A minibinder against a Bendigovirus Ryr domain protein

The target was the ryanodine receptor Ryr domain-containing protein of an unclassified Bendigovirus, or possibly one domain of it.

Target sequence: MTNPVPQFSVTEIAKIAHEANRALCWALGDDDAGPWEELGEDMQASVEHGVRVVQESEDHGPEELHRQWVMVREAQGWTYGKELDRNGKVHPNLVPYDELPREQQTKDRLFLSVVRSLSGMDVK

Starting binder sequence: MDLEELLEEFLRELLPLAGPRHREAIRKFFKEVVEFFKESDVDEEELKKIMRRLYDKMKKILEKKLEGR

Modelled complex:
Amino acid sequence: MTNPVPQFSVTEIAKIAHEANRALCWALGDDDAGPWEELGEDMQASVEHGVRVVQESEDHGPEELHRQWVMVREAQGWTYGKELDRNGKVHPNLVPYDELPREQQTKDRLFLSVVRSLSGMDVK
Amino acid sequence: MDLEELLEEFLRELLPLAGPRHREAIRKFFKEVVEFFKESDVDEEELKKIMRRLYDKMKKILEKKLEGR
């Protein structure tokens, strides 16, 4: 499967998806990770990778998106822990999708919808 | 201004900045995001603020693309 003419670049989609996620965080009363420009290169690349995963995976739901995120984090040396520790590479969301807080599952669904719509894909 | 009128204004401002392929994606984007946040129990005033922020971000992206032509 190929998209012969990209509409928005991966980075452009990632920026919009990140802003949508920030808006959802505010609506839920959660802290956000800050503006795109303050994320640092590793976090920006992670969001961009997520965009590519969605674009290359017509059949994947939010569960598979999350599973692939977990695989990437584990390959980078991250492990599960109750509290986020970026220096220690400990993340509370390194759990199976059905063990995620409902709010995080909602954020994953939003990400999928944003990327698919801006990519010209069929949104379910 | 109600939500639907605001979204029509956003589209009226954005679509002239976009090529044909971007226009359909932009329409679909606003439709899907509005429906998503309506399902999330966000009140209409907060939803308008959310959509304005997303509009502002998209407008900046489109303007930058035009500068790079």

All structures and changes in binding described here were predicted by a computational model, and none was measured.

The first mutant combined R21Q and E32D, both in the binder's second helix, and predicted binding was essentially unchanged. R21 had rested against V5 in a loop of the target, whereas glutamine found no lasting partner. The shorter aspartate gave up the contact of E32 with target V123 and only grazed S117, and binder K28 lost its hydrogen bond to the backbone of target M121. These loop contacts appeared to matter little, and the starting sequence remained the working design.

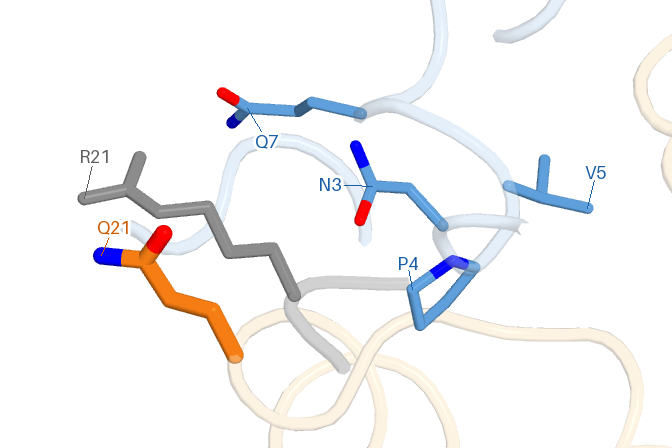
The R21Q replacement near target V5 and Q7, with the old side chain in gray, the new one in orange and target residues in blue. Here and below, any dashes link polar atoms that lie close in one sampled model; some don't hold up in repeat predictions, and the text doesn't count them.

I26V and F37Y, also in the second helix, were together predicted to be deleterious. Valine preserved the contact of I26 with target F8. F37 had lain against target A23, L24 and L110, a nonpolar patch well suited to a phenyl ring. Tyrosine kept the leucines, left A23 and formed a hydrogen bond to the backbone of target A20. A polar hydroxyl may have been unwelcome there, although the two effects could not be separated. Neither replacement was kept.

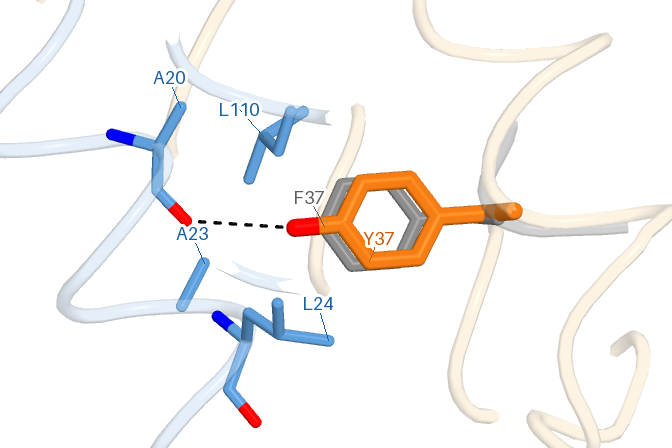
F37Y beside target A20, A23, L24 and L110.

With F37L and the third-helix replacement M58I, predicted binding fell sharply. Leucine made no persistent contact with the patch that F37 had covered, and binder F36 also lost touch with target L24. Isoleucine settled against target I16, which methionine had only brushed. The likelier cause was that leucine, though hydrophobic, lacked the reach and broad face of the ring. The pair was discarded.

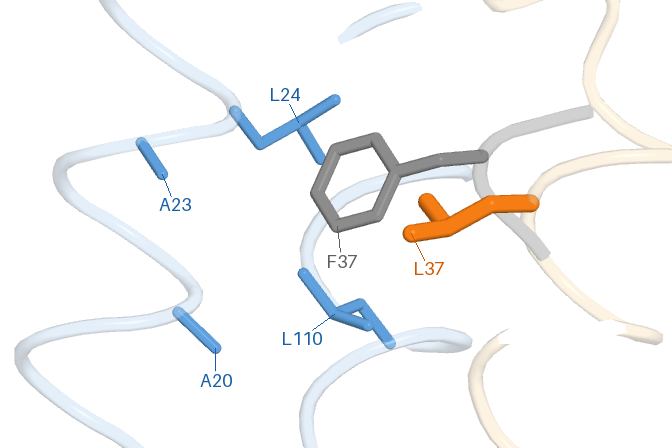
F37L with target A23, L24 and L110.

The next mutant carried R21G and, in the third helix, K60R. Predicted binding was improved. Glycine only skimmed target V5 and P6, where arginine had packed against V5, and neither lysine nor arginine at binder position 60 engaged the target consistently. The contacts did not explain the gain, and neither replacement could be credited alone. This mutant became the working design.

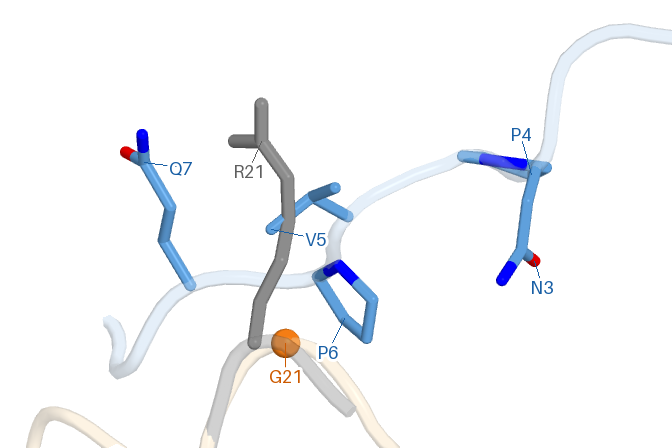
R21G next to target V5, P6 and Q7.

F36Y, in the second helix, was predicted to be strongly deleterious. The binder's phenylalanine had touched target L24, T106, R109 and L110, and tyrosine retained all but L24. Binder E39 gained a salt bridge with target R109, while the hydrogen bond from binder K28 to target M121 disappeared. One possible explanation was that the added hydroxyl was hard to accommodate in this partly nonpolar site. The replacement was rejected.

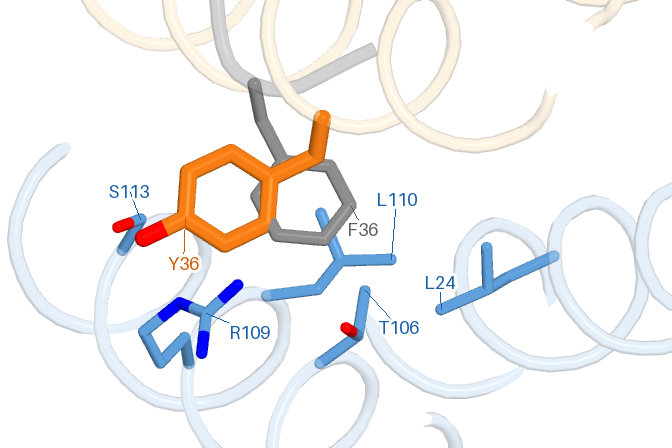
F36Y among target L24, T106, R109 and L110.

A large reduction in predicted binding followed F29Q, on the same helix. F29 had bridged target I16, V114 and L118, all branched hydrocarbon side chains. Glutamine lost I16 and V114, lying instead against S117 and L118, and the binder shifted on the target. A flexible, polar amide was presumably a poor substitute for a ring that filled this site and helped to set the binder's position. F29 was retained.

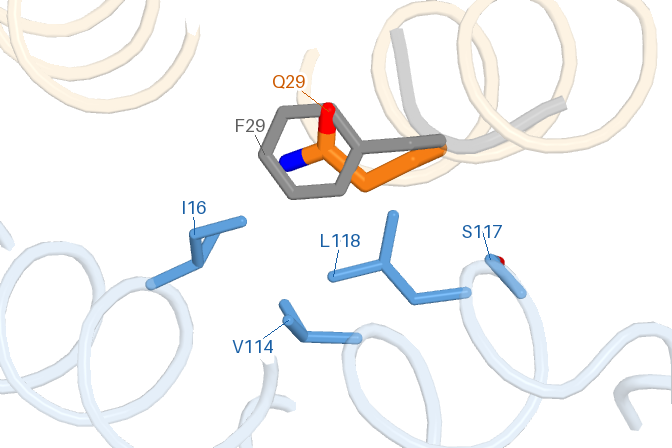
F29Q with target I16, V114, S117 and L118.

When G21L was paired with F37Y, predicted binding was greatly reduced. Leucine, like glycine, made only glancing contact with the target loop, here at V5 and Q7. Tyrosine hydrogen-bonded to the backbone of target A20 and L24 but lost the packing of F37 against L110. Suspicion fell on the tyrosine, now present in a second mutant with reduced predicted binding, though it had yet to be isolated. The working design stood.

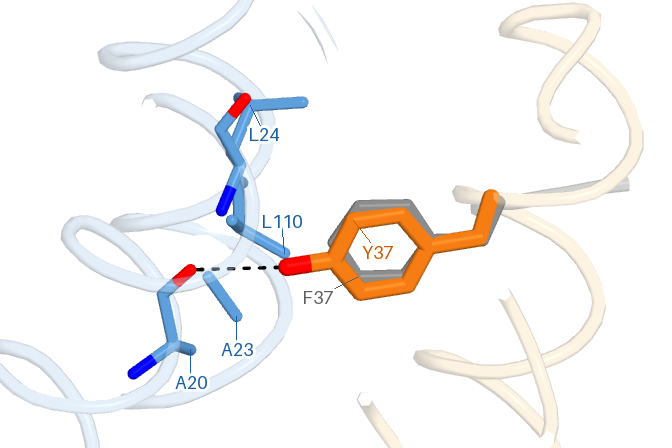
F37Y alongside target A20, L24 and L110.

The combination of F37M and L54F was predicted to be highly deleterious. Methionine touched target A23 and L24 but not L110. In the third helix, L54 had fitted against target E19 and A20, and the larger phenylalanine extended to I16 as well. Binder F36 lost target L24, binder K57 lost a salt bridge with target E37, and the hydrogen bond of binder K28 was again absent. Removing one ring and adding another may have upset the fit between the helices. Both replacements were dropped.

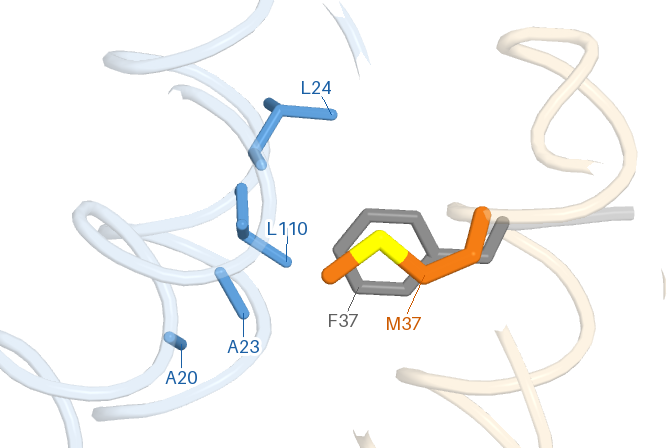
F37M beside target A23, L24 and L110.

F37Y was then made alone, and predicted binding dropped steeply. Tyrosine again hydrogen-bonded to the backbone of target A20 and L24, and it packed against A23 and L24 while losing L110. The hydroxyl was thus sufficient for a large predicted loss. Burying a polar group costs its interactions with water, and the backbone bonds apparently did not repay that cost or the altered packing. Why the earlier pairing with I26V had been milder was unclear. Phenylalanine stayed.

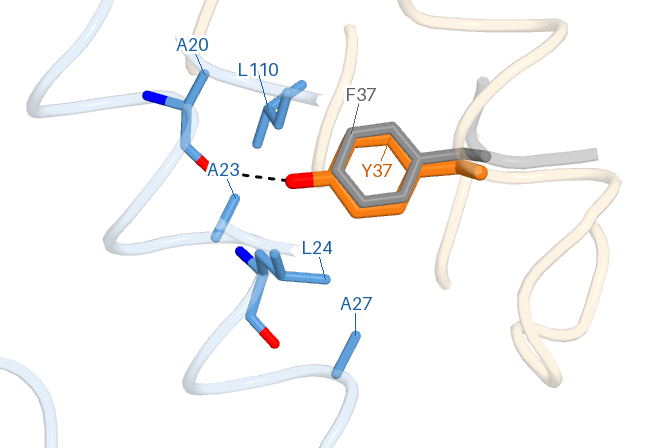
F37Y with target A20, A23, L24 and L110.

The replacement F36P was predicted to be neutral. Proline kept only target L110 among the ring's former partners, but binder V33 came to lie against target S113 and V114, and binder H22 gained a hydrogen bond to the backbone of target Q7. This repacking may have compensated for the missing ring and for proline's tendency to distort helices. Since proline also lost L24, that contact alone could not account for the tyrosine result at this position. The working design was left as it was.

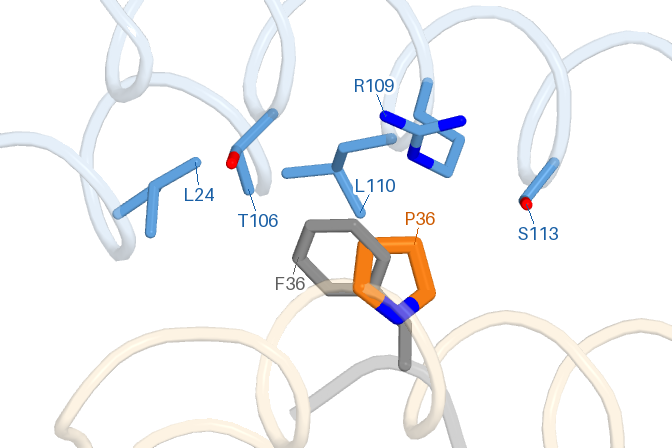
F36P near target L24, T106, R109 and L110.

H22G together with F29T, both in the second helix, reduced predicted binding. H22 had lain along target P6, Q7 and F8 and hydrogen-bonded to the backbone of P6, whereas glycine offered only a main-chain bond to Q7. Threonine reached target L118 but not I16 or V114, the same partners that glutamine had lost. An underfilled hydrophobic site was a plausible cause, though the lost loop packing could have contributed. Neither replacement was carried forward.

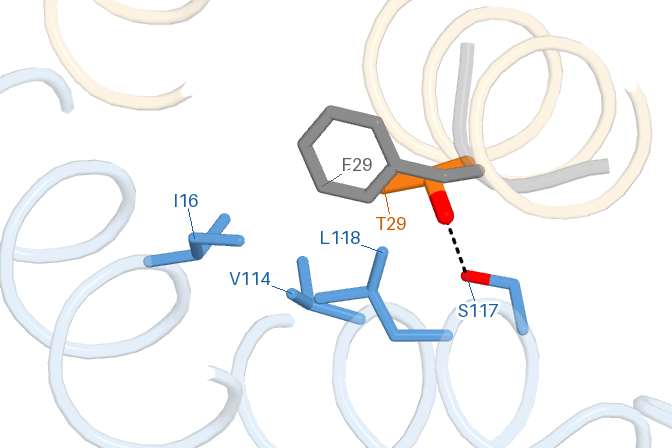
F29T facing target I16, V114 and L118.

A mutant bearing F29W and L54K was predicted to be severely deleterious. The model could not place this binder reliably, so no new contacts could be assigned. Tryptophan may have been too bulky for the space between target I16, V114 and L118, and lysine introduced a charge where leucine had covered target A20. Either could have been responsible, and the mutant was set aside.

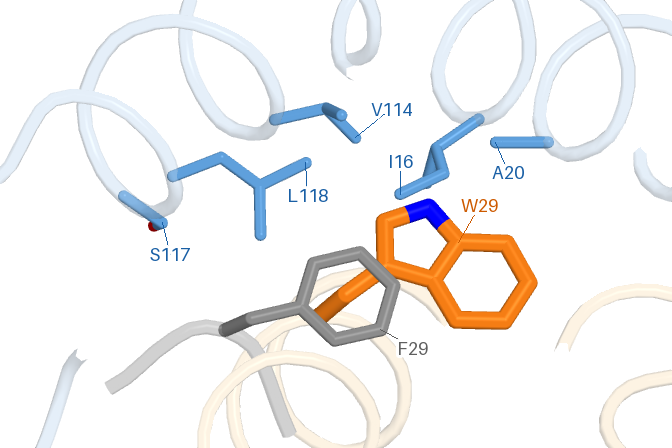
F29W with target I16, V114 and L118.

Predicted binding was reduced by I50T, in the third helix. Both isoleucine and threonine touched target A23, so the partner was the same. Threonine, however, is smaller and carries a hydroxyl, and it probably made a poorer cover for the alanine's methyl group. I50 was kept.

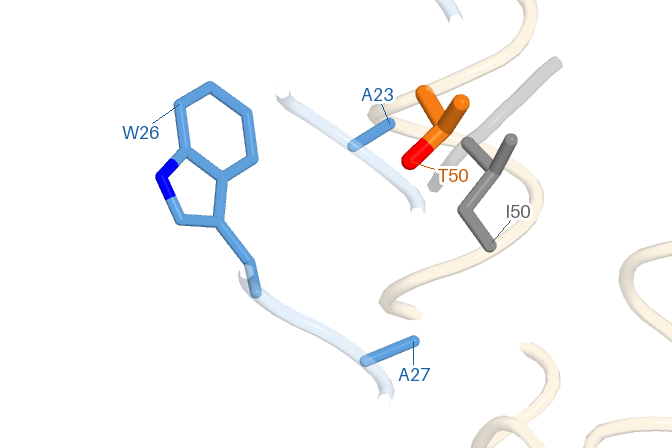
I50T beside target A23, W26 and A27.

L62Y, farther along that helix, brought a large fall in predicted binding. Tyrosine packed against target F8, as leucine had. Binder I61 gained contact with F8 and binder M58 with target I16, while binder I26 lost its hold on F8. The tyrosine may have disturbed the arrangement of side chains around this target ring, but the contacts did not clearly explain so large an effect. It was not adopted.

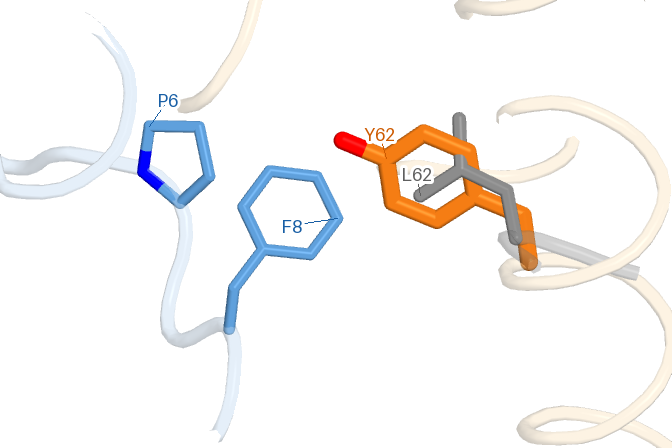
L62Y next to target P6 and F8.

Two third-helix replacements, K57Y and L62W, left predicted binding about the same. Tyrosine gave up the salt bridge of K57 with target E37 and lay against target K15 and E19. Tryptophan kept target F8, reached I16 and hydrogen-bonded to E12. Meanwhile binder A25, F37 and I50 lost contact with target L118, L110 and A23, respectively. Gains and losses may have cancelled, and bulk alone seemed an unlikely reason for the earlier L62Y result. The working design did not change.

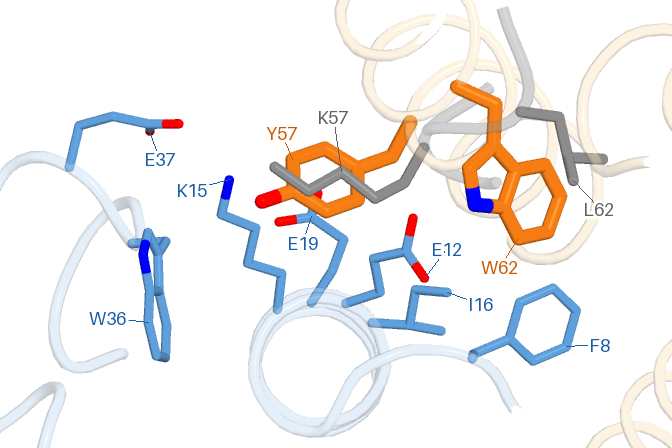
K57Y and L62W with target F8, E12, K15, I16, E19 and E37.

L54R was predicted to be strongly deleterious. The leucine's packing against target E19 and A20 gave way to a complex with no dependable binding orientation. Although the nearby glutamate might seem to invite a positive charge, every mutant with phenylalanine, lysine or arginine here had fared much worse, suggesting a close-fitting site for a medium-sized nonpolar group. Only arginine had been tested alone. L54 remained.

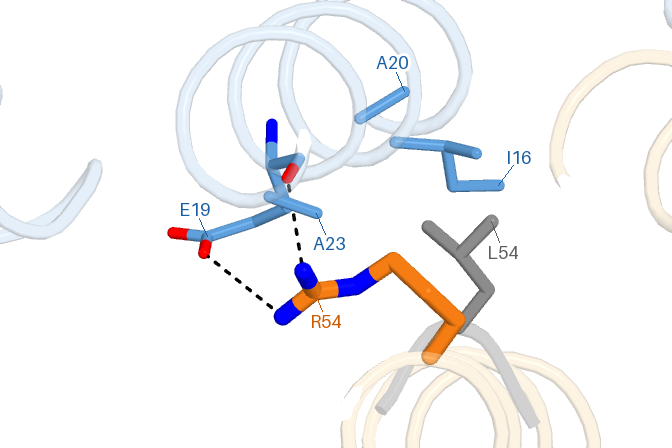
L54R near target I16, E19, A20 and A23.

With H22F, predicted binding was unchanged. Phenylalanine lay along target P6, Q7 and F8 as histidine had, but without the hydrogen bond to the P6 backbone. Either that bond was worth little or the more hydrophobic ring made up for it. The replacement was not taken up.

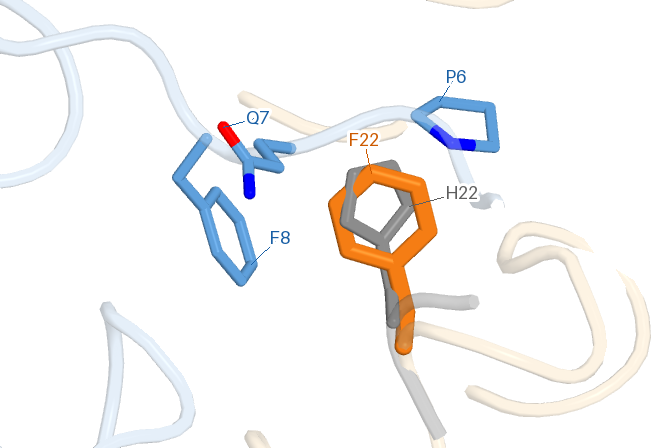
H22F along target P6, Q7 and F8.

At the same position, H22E was predicted to be beneficial. Glutamate preserved the packing along target P6, Q7 and F8, the binder's main chain hydrogen-bonded to that of P6, and binder A25 gained contact with F8. No salt bridge appeared, so the gain may have come from better seating of the helix against the loop. This mutant became the working design.

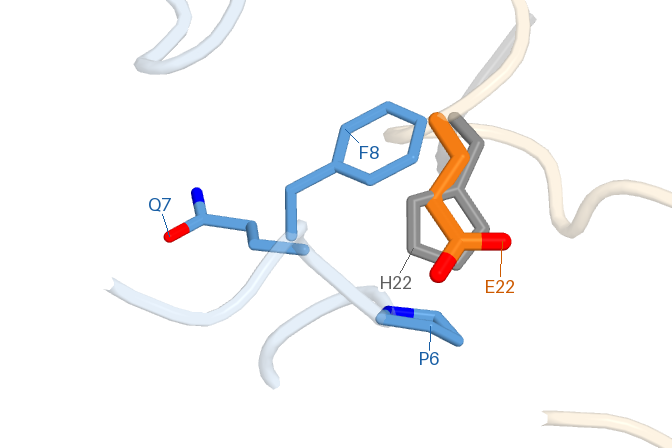
H22E along target P6, Q7 and F8.

The best design overall therefore carried R21G, H22E and K60R. Its predicted binding was improved over the start, and its interface was modelled with confidence.

Final binder sequence: MDLEELLEEFLRELLPLAGPGEREAIRKFFKEVVEFFKESDVDEEELKKIMRRLYDKMKRILEKKLEGR

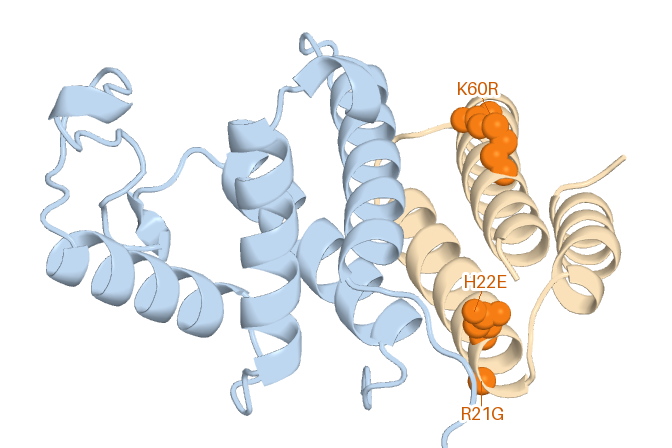
The final complex, with the target in pale blue, the binder in pale orange and the side chains that differ from the start as orange spheres.

The predictions favored a closely fitted hydrophobic core on the binder's second and third helices: phenylalanine at 29 against target I16, V114 and L118, phenylalanine at 37 against A23, L24 and L110, isoleucine at 50 over A23, and leucine at 54 against E19 and A20. Target F8 was best left with binder I26 and L62, and binder position 36 accepted phenylalanine or proline. At the target's N-terminal loop they favored glutamate at binder position 22 and glycine at 21, the latter tested only together with R60. Binder R53, K57 and K65 formed salt bridges with target E19, E37 and E12, though their individual worth was not established. The predictions argued against tyrosine at binder positions 36, 37 or 62, polar side chains at 29 or 50, and a long, positively charged one at 54.